The target was FlgJ from Sphingobacterium, a flagellum-specific peptidoglycan hydrolase, an enzyme that opens the cell wall for flagellar assembly. The binding site combined a helical surface with a stretch near the C-terminus, and the binder was a 113-residue nanobody.

Target sequence: MNFKTLKNYVAVLILIVSSYATASAQSNQFYIDKYSPVAQEMMQEHGVPASVILAIAMHESAHGNSKIAKNLNNHFGIKGKNNSKVINSAYKGYKSVLDSYNDFISLVKRKKTTTPLFEENRGQNYKAWVGALAKAGYSRTKDWSAKVIKTIEMYDLDSFDKNPTTISRKLTASK

Starting nanobody: QVQLQESGGGLVQPGGSLRLSCAASGTFASLDAAGWYRQAPGKERELVASILEEDYTLYAESVEGRFTISRDNVKNTLYLQMNSLKPEDTAMYYCRDYDTGSWGQGTQVTVSS

A model of the two together, with the target as the first chain:
Amino acid sequence: MNFKTLKNYVAVLILIVSSYATASAQSNQFYIDKYSPVAQEMMQEHGVPASVILAIAMHESAHGNSKIAKNLNNHFGIKGKNNSKVINSAYKGYKSVLDSYNDFISLVKRKKTTTPLFEENRGQNYKAWVGALAKAGYSRTKDWSAKVIKTIEMYDLDSFDKNPTTISRKLTASK
Amino acid sequence: QVQLQESGGGLVQPGGSLRLSCAASGTFASLDAAGWYRQAPGKERELVASILEEDYTLYAESVEGRFTISRDNVKNTLYLQMNSLKPEDTAMYYCRDYDTGSWGQGTQVTVSS
């Protein structure tokens, strides 16, 4: 293989790698754009920072692309029953992705380590919230909290906590 | 690729109404998860309303109660009904399909006496 041929292969490889990196960043941004209003509404109503909701969802679901996300509508890796005929999994199944978001909020409210944060840190101090969930054993992965915090920082997700557009939900049916 | 085309903008007096439409065409033109955004001169683009699966709708506080997002999945069209319009609603309005990340070209809404 001569020098010109190798140079052409290296140039093509660099273009391919750059295209994959760009596509991956766009895919994460599409997830954020879709679900950040949901996360902000839940922060306003329940107090969990939108950044924490989004980063954990992105981490646990591979930004919506994991098997449990696609087959069980589970974006948070919460364990429980499912009736799936496609996968054999210990993860909880949901009728919709938004049900998994609601169940995540309920889970956070049940943890002893987060109780003071609901009183004193509503919608702020995302490191304290991630730390409290790690202490509660949300994941057994040793670097889980660092990875979640890195996701928040990489995508500036705490901007949704600090300068939120106030969001309201309109329920579609009287009940 | 999805192509999105907004229409229905125009000049209207305060208190008036407009209905924006966003017609989707092309591959994956479902609008199962979509939103309306706006950008006023000198400002950043901001969310106005979103509609997700099962008609889960979300509104910016500044438009809540005055605007209604809806869609017609047969026509692959997203709508924004805009009532009680204020000068502050003056902006270029864009629709977005969340699943493809596509944006429309925009339609101008101008609210002035």

Residues are numbered sequentially along each chain, not by an antibody scheme. All structures and effects on binding were computed, not measured.

At the start, the binder's CDR3 faced two charged target residues: Arg96 formed a salt bridge with Asp33, Asp99 formed one with Lys34, and Tyr98 rested against both. CDR2 covered the target's Pro37, Val38 and Leu98, and paired backbone to backbone with its C-terminal stretch. Each trial modified the best design so far, called the incumbent, and was compared with it.

Our calculations indicated that the first trial, p.Glu54Arg, favored complex formation. In CDR2, Glu54 had only grazed the target's Ser96, while arginine brushed both Lys95 and Ser96. Elsewhere, the binder's Leu52 gained contact with the target's Leu98. Such light contacts do not clearly explain the gain, especially with arginine near a lysine. The substitution was carried forward.

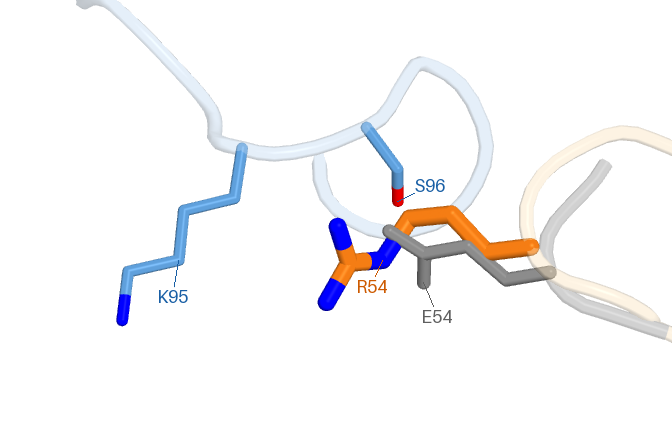
Binder substitution p.Glu54Arg, with the old side chain in gray, the new one in orange, and target residues Lys95 and Ser96 in blue. The close-ups each come from a single predicted structure, whose polar contacts are dashed; only those that persist from model to model count as bonds in the text.

For p.Thr57Gln, the predicted affinity was essentially unaltered. This CDR2 threonine had hydrogen-bonded to the backbone of the target's Lys170. Glutamine gave up that bond for glancing contacts with Arg169, Lys170, Leu171 and Ala173, while the binder's Glu53 settled against the target's Leu98. These changes may have offset one another. The incumbent kept Thr57.

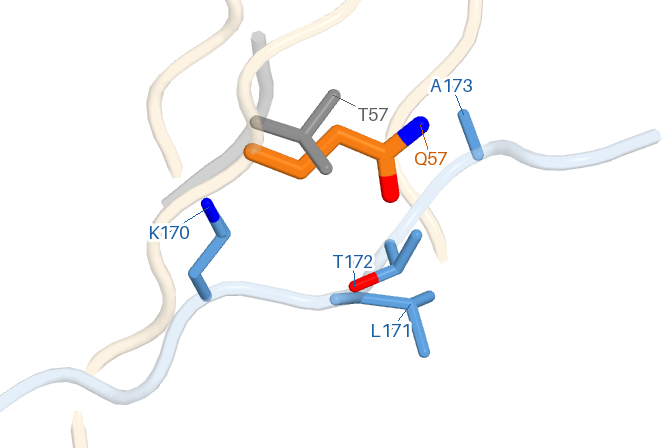
Substitution p.Thr57Gln beside target residues Lys170 to Ala173.

In modelled binding, p.Leu52Tyr made the nanobody superior to the incumbent. Leucine at this CDR2 position had lain against the target's Lys34 and Leu98. Tyrosine kept both contacts, reached Val38 and added a hydrogen bond to the Lys34 backbone. A ring tipped with a hydroxyl plausibly suited a nonpolar patch with an accessible backbone group at its edge. Tyr52 joined Arg54 in the incumbent.

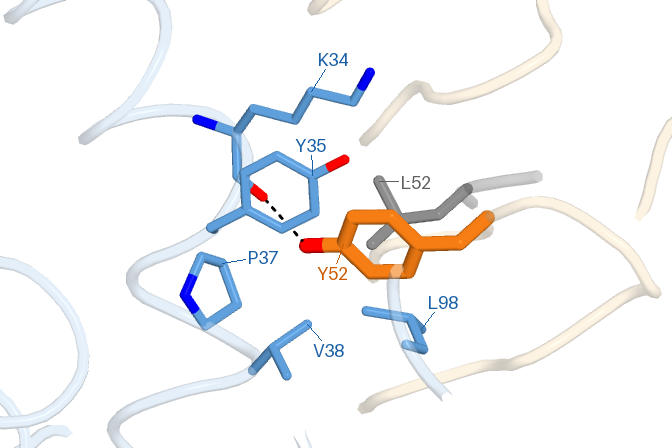
Substitution p.Leu52Tyr among target residues Lys34, Val38 and Leu98.

The calculations indicated that p.Tyr52Ile + p.Asp55Tyr + p.Tyr98Gln strongly disfavored complex formation. Ile52 lost the hydrogen bond and only skimmed the target's Lys34, Val38 and Leu98. Gln98 kept contact with Lys34 but not Asp33, and position 55 remained peripheral. The binder's Glu53 gained contacts with the target's Ser96 and Val97. Losing two well-seated rings probably outweighed that, but no single substitution could be blamed. The set was dropped.

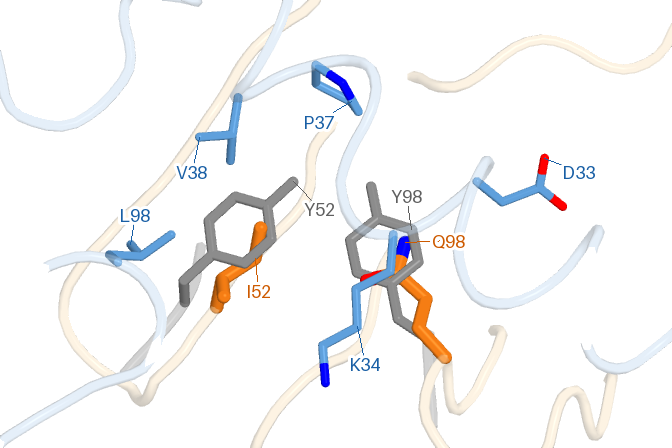
Substitutions p.Tyr52Ile and p.Tyr98Gln near target residues Asp33, Lys34, Val38 and Leu98.

Predicted affinity for p.Tyr52Gly was severely compromised. The variant could not be placed reliably on the target, so its contacts were unknown. Glycine has no side chain to cover the target's Lys34, Val38 and Leu98 or to supply tyrosine's hydrogen bond, and its flexibility may also have loosened CDR2. Tyr52 stayed.

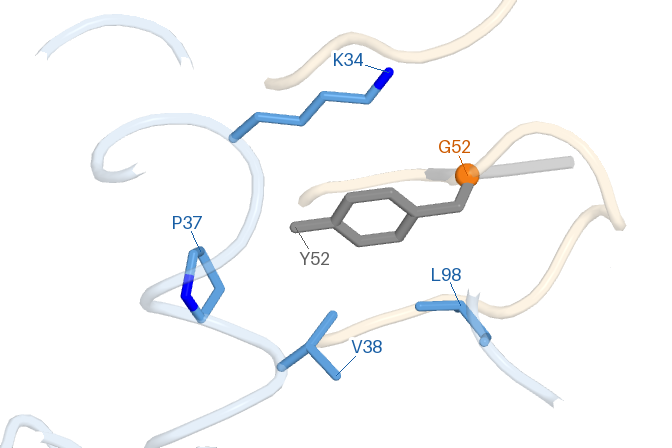
Substitution p.Tyr52Gly, laid onto the earlier design's pose, with target residues Lys34, Val38 and Leu98.

With p.Ser50Gly + p.Glu53Trp + p.Thr57Leu, the binder was expected to be far inferior to the incumbent. No dependable binding arrangement emerged. Of these CDR2 residues, Ser50 and Glu53 had lightly touched the target's Pro37 and Ser96, respectively, while Thr57 had hydrogen-bonded to Lys170. Leucine lacks threonine's hydroxyl, but the added flexibility at 50 or bulk at 53 could equally have mattered. None was retained.

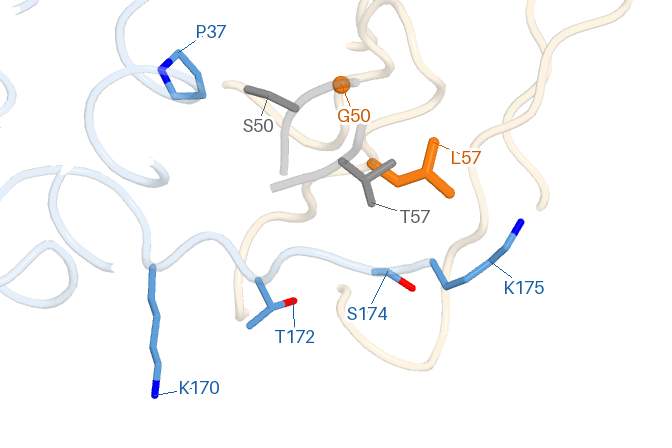
Substitutions p.Thr57Leu and p.Ser50Gly with target residues Pro37, Lys170 and Thr172.

By our calculations, p.Asp99Lys weighed heavily against complex formation. The binder's Asp99 had formed a salt bridge with the target's Lys34, and the variant yielded no trustworthy pose. Reversing the charge likely turned an attraction into a repulsion between two lysines, so the aspartate was kept.

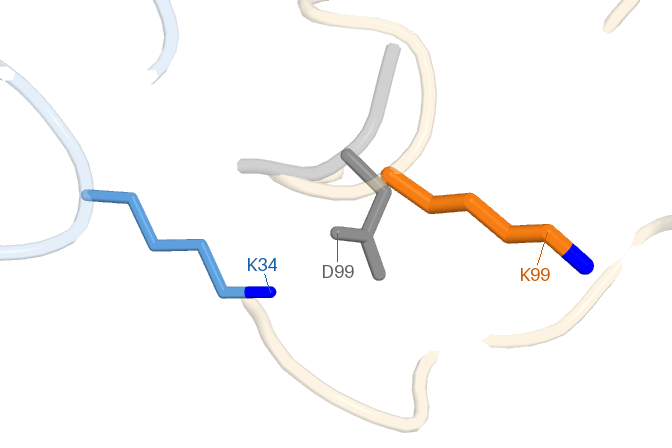
Binder substitution p.Asp99Lys next to the target's Lys34.

For p.Tyr52Trp, computed affinity was badly compromised. The model found no convincing placement. Although tryptophan is aromatic, it is broader than tyrosine and carries its hydrogen-bond donor in a different place. It may have fitted poorly among the target's Lys34, Val38 and Leu98, suggesting that shape mattered beyond aromatic character. The incumbent stood.

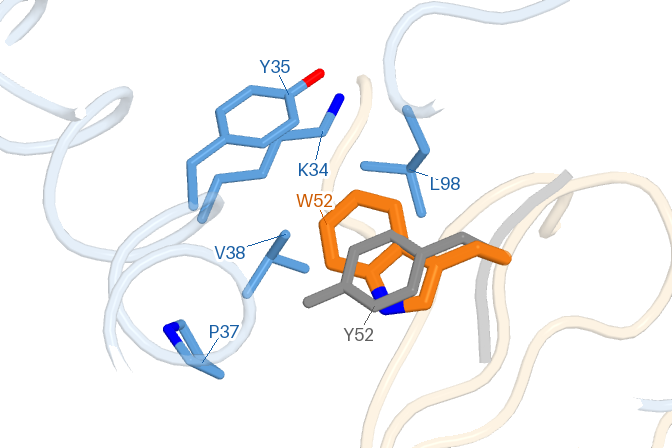
Substitution p.Tyr52Trp with target residues Lys34, Tyr35, Val38 and Leu98.

As modelled, p.Tyr56Arg left the binder inferior to the incumbent. This CDR2 tyrosine had rested on the target's Leu98 and Arg169. Arginine touched Leu98 and Ala173, hydrogen-bonded to Ser96 and formed a salt bridge with the target's own Asp99. The new bonds did not account for the decline. Exposed polar groups give up water to pair, so they may have returned less than a rigid ring against leucine. Tyr56 remained.

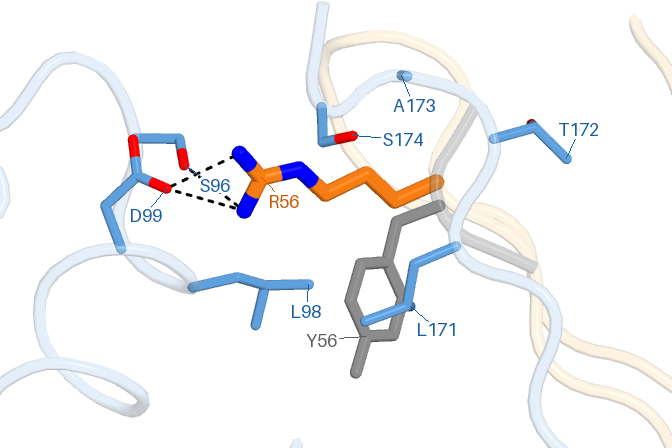
Substitution p.Tyr56Arg near target residues Ser96, Leu98, Asp99 and Ala173.

Our calculations indicated that p.Asp55Asn + p.Tyr59Trp + p.Thr100Ser favored complex formation. In CDR2, Tyr59 had paired its backbone with the target's Ser168 and leaned on Lys170. Trp59 instead paired with Thr172 and lay across Thr172, Ala173 and Ser174, so the target's C-terminal stretch had slid by four residues along the binder. Asn55 only brushed the target's Ser174, and Ser100 in CDR3, like the threonine before it, only brushed Phe30. The broad indole may have stabilized the new pairing, but its contribution was not isolated. All three substitutions entered the incumbent.

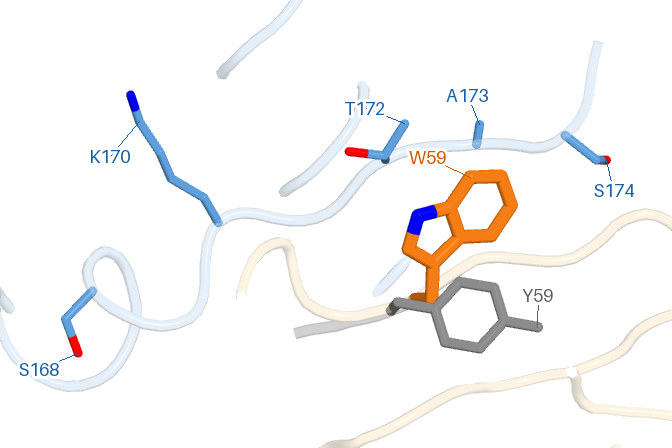
Substitution p.Tyr59Trp along target residues Ser168, Lys170 and Thr172 to Ser174.

Predicted affinity for p.Tyr56Glu + p.Thr57Val + p.Gly101Trp was greatly compromised. Glu56 kept the target's Leu98, lost Ala173 and brought a negative charge close to the target's Asp99. Val57 touched Thr172 but lacked the hydrogen bonds that Thr57 had made with Ser174. In CDR3, Trp101 gained firmer contact with the target's Phe30, while the binder's Tyr98 came off Asp33. Repulsion and lost hydrogen bonds were both plausible causes, and the combination was discarded.

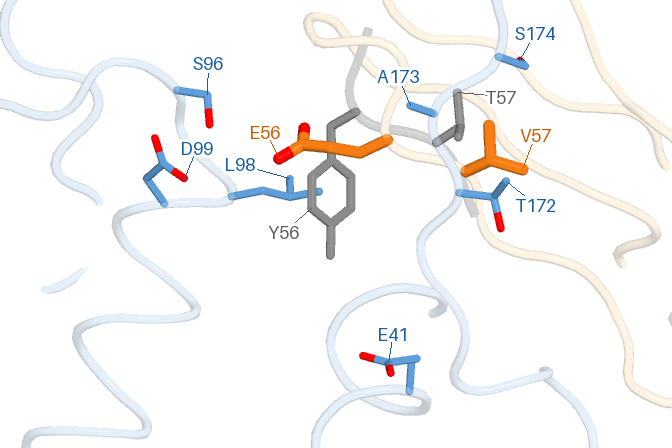
Substitutions p.Tyr56Glu and p.Thr57Val with target residues Leu98, Asp99, Thr172 and Ser174.

In terms of predicted binding, p.Tyr98Lys made the nanobody much inferior to the incumbent. The binder's tyrosine had covered the target's Asp33 and Lys34. Lysine turned up at a different patch, contacting and hydrogen-bonding to Met154 and forming a salt bridge with Asp156, while the binder's Arg96 lost its packing against Asp33. Replacing the ring with a positive charge near Lys34 may have unseated CDR3. Tyr98 was retained.

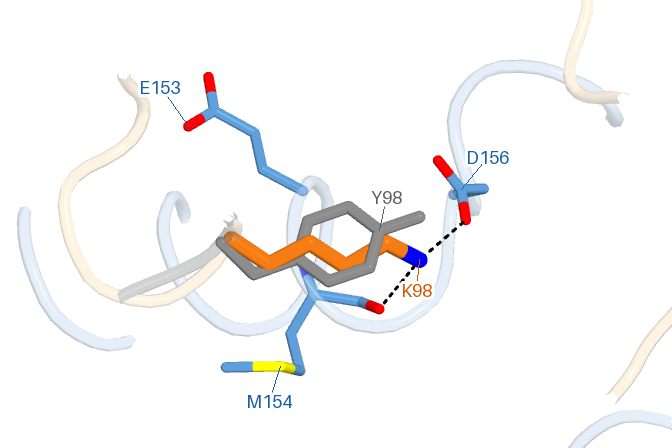
Substitution p.Tyr98Lys, with the old binder laid onto the new pose, near target residues Glu153, Met154 and Asp156.

The calculations showed p.Leu58Arg strongly disfavoring complex formation. This CDR2 leucine had nestled among the target's Pro37, Val38, Glu41 and Ala173, and the variant had no reliable pose. Although Glu41 offered an opposite charge, the surroundings were mostly nonpolar and probably ill suited to a long, charged side chain. Leu58 stayed.

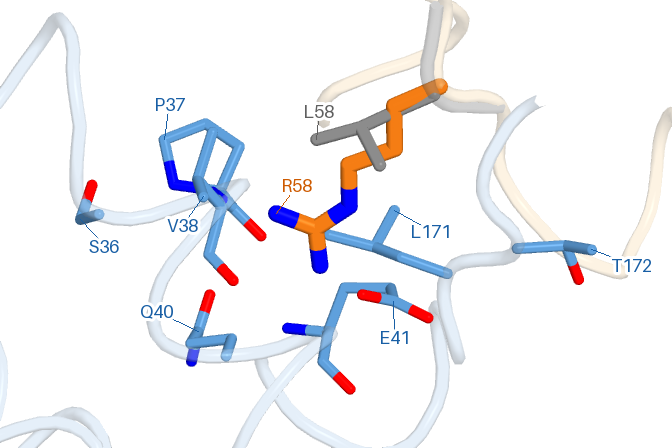
Substitution p.Leu58Arg, laid onto the earlier design's pose, with target residues Pro37, Val38 and Glu41.

With p.Tyr56Met, predicted affinity was compromised. Methionine kept contact with the target's Leu98 but lost Ala173, which tyrosine had also covered. Since both arginine and this flexible nonpolar residue fell short, the position seemed to prefer a flat, rigid ring. The incumbent was unchanged.

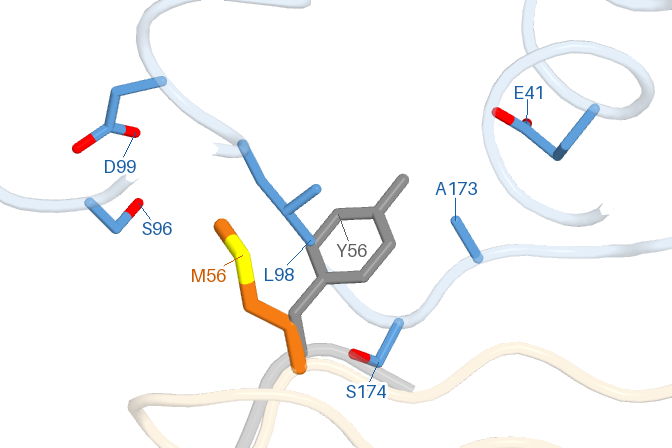
Substitution p.Tyr56Met with target residues Leu98 and Ala173.

The reversion p.Tyr52Leu was expected to make the binder inferior to the incumbent. Leucine still touched the target's Lys34 but lost Val38, Leu98 and the hydrogen bond. A new bond from the binder's Arg54 to the backbone of the target's Lys95 apparently did not compensate. Tyrosine had now outperformed leucine in two backgrounds, and it was kept.

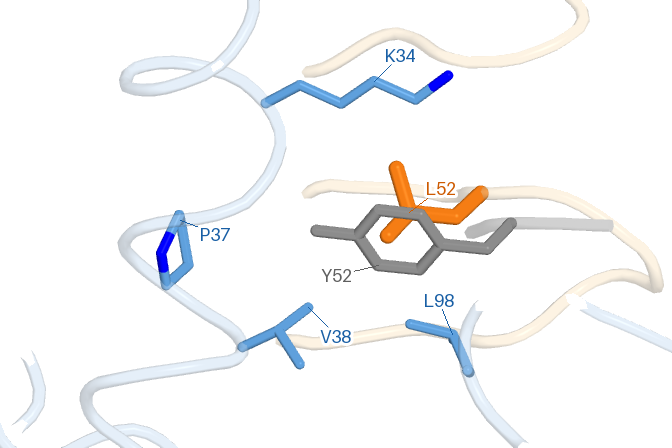
Substitution p.Tyr52Leu with target residues Lys34, Val38 and Leu98.

Our calculations indicated that p.Glu53Arg sharply disfavored complex formation. In the incumbent, this CDR2 glutamate lay against the target's Ser96 and hydrogen-bonded to the backbone of Val97. Arginine made no consistent contact, and the binder shifted on the target. A carboxylate can accept a hydrogen bond from a backbone amide whereas arginine's side chain cannot, which may explain the loss. Glu53 remained.

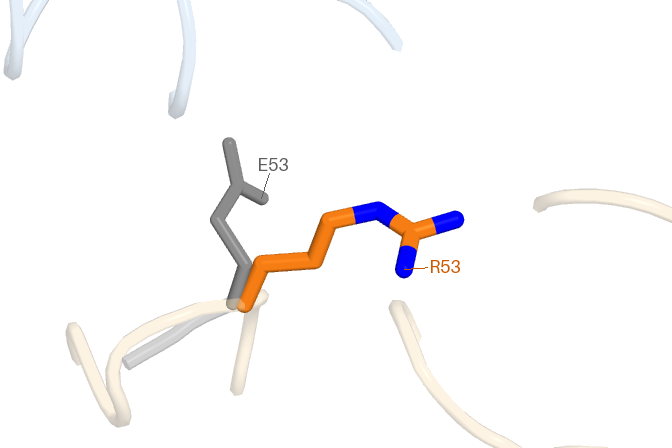
Substitution p.Glu53Arg, with the old binder laid onto the new pose and no target residue close enough to be drawn.

Computed affinity for p.Tyr52Trp + p.Trp59Thr + p.Ser100Trp was severely compromised. No credible pose was obtained. The set removed the indole lying along the target's Thr172 to Ser174 and added bulk near Phe30. Because tryptophan at 52 had already been very unfavorable alone, little could be learned about the other two substitutions. All were dropped.

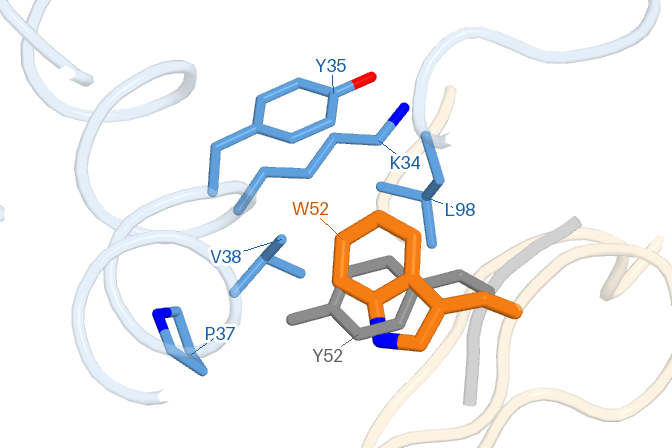
Substitution p.Tyr52Trp near target residues Lys34, Pro37, Val38 and Leu98.

In modelled binding, p.Ser50Arg + p.Tyr52Arg + p.Tyr98Gly left the nanobody far inferior to the incumbent. Its placement could not be resolved. Both tyrosines contacting the target's Lys34 were gone, and two positive charges had entered positions facing Pro37 and Lys34. Any of these changes could have contributed, and the incumbent was retained.

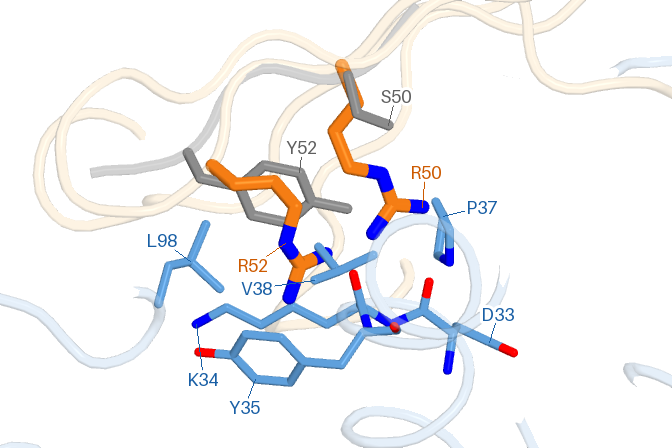
Substitutions p.Tyr52Arg and p.Ser50Arg, laid onto the earlier design's pose, with target residues Lys34, Pro37, Val38 and Leu98.

The best design overall carried p.Leu52Tyr + p.Glu54Arg + p.Asp55Asn + p.Tyr59Trp + p.Thr100Ser. It was predicted to bind far better than the starting nanobody, with a confidently modelled interface.

Final nanobody: QVQLQESGGGLVQPGGSLRLSCAASGTFASLDAAGWYRQAPGKERELVASIYERNYTLWAESVEGRFTISRDNVKNTLYLQMNSLKPEDTAMYYCRDYDSGSWGQGTQVTVSS

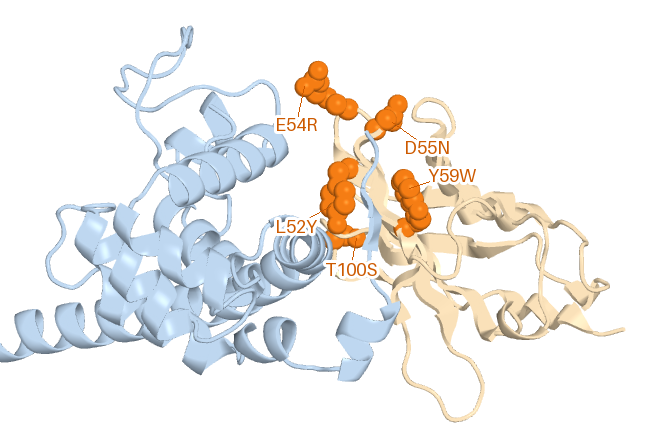
The final complex, with the target in pale blue, the binder in pale orange, and side chains that differ from the start as orange spheres.

On this target, the predictions favored a binder that covered the helical surface closely. Tyrosine at 52 spanned the target's Lys34, Val38 and Leu98 and added a backbone hydrogen bond. It was supported by leucine at 58 against Pro37 and Val38, and by tyrosine at 56 against Leu98. In CDR3, aspartate at 99 and tyrosine at 98 suited the target's Lys34, while Arg96, never varied, paired with Asp33. Glutamate at 53 engaged the backbone of the target's Val97, and arginine was preferred to glutamate at 54 for unclear reasons. Along the target's C-terminal stretch, the favored design used backbone pairing through Thr57, Trp59 and framework Glu61, though the benefit of Trp59 was seen only alongside Asn55 and Ser100.

The predictions argued against glycine, leucine or tryptophan at binder position 52, against arginine or methionine at 56, and against positive charge at 53, 58, 98 or 99. New salt bridges did not rescue the variants that gave up a well-seated tyrosine.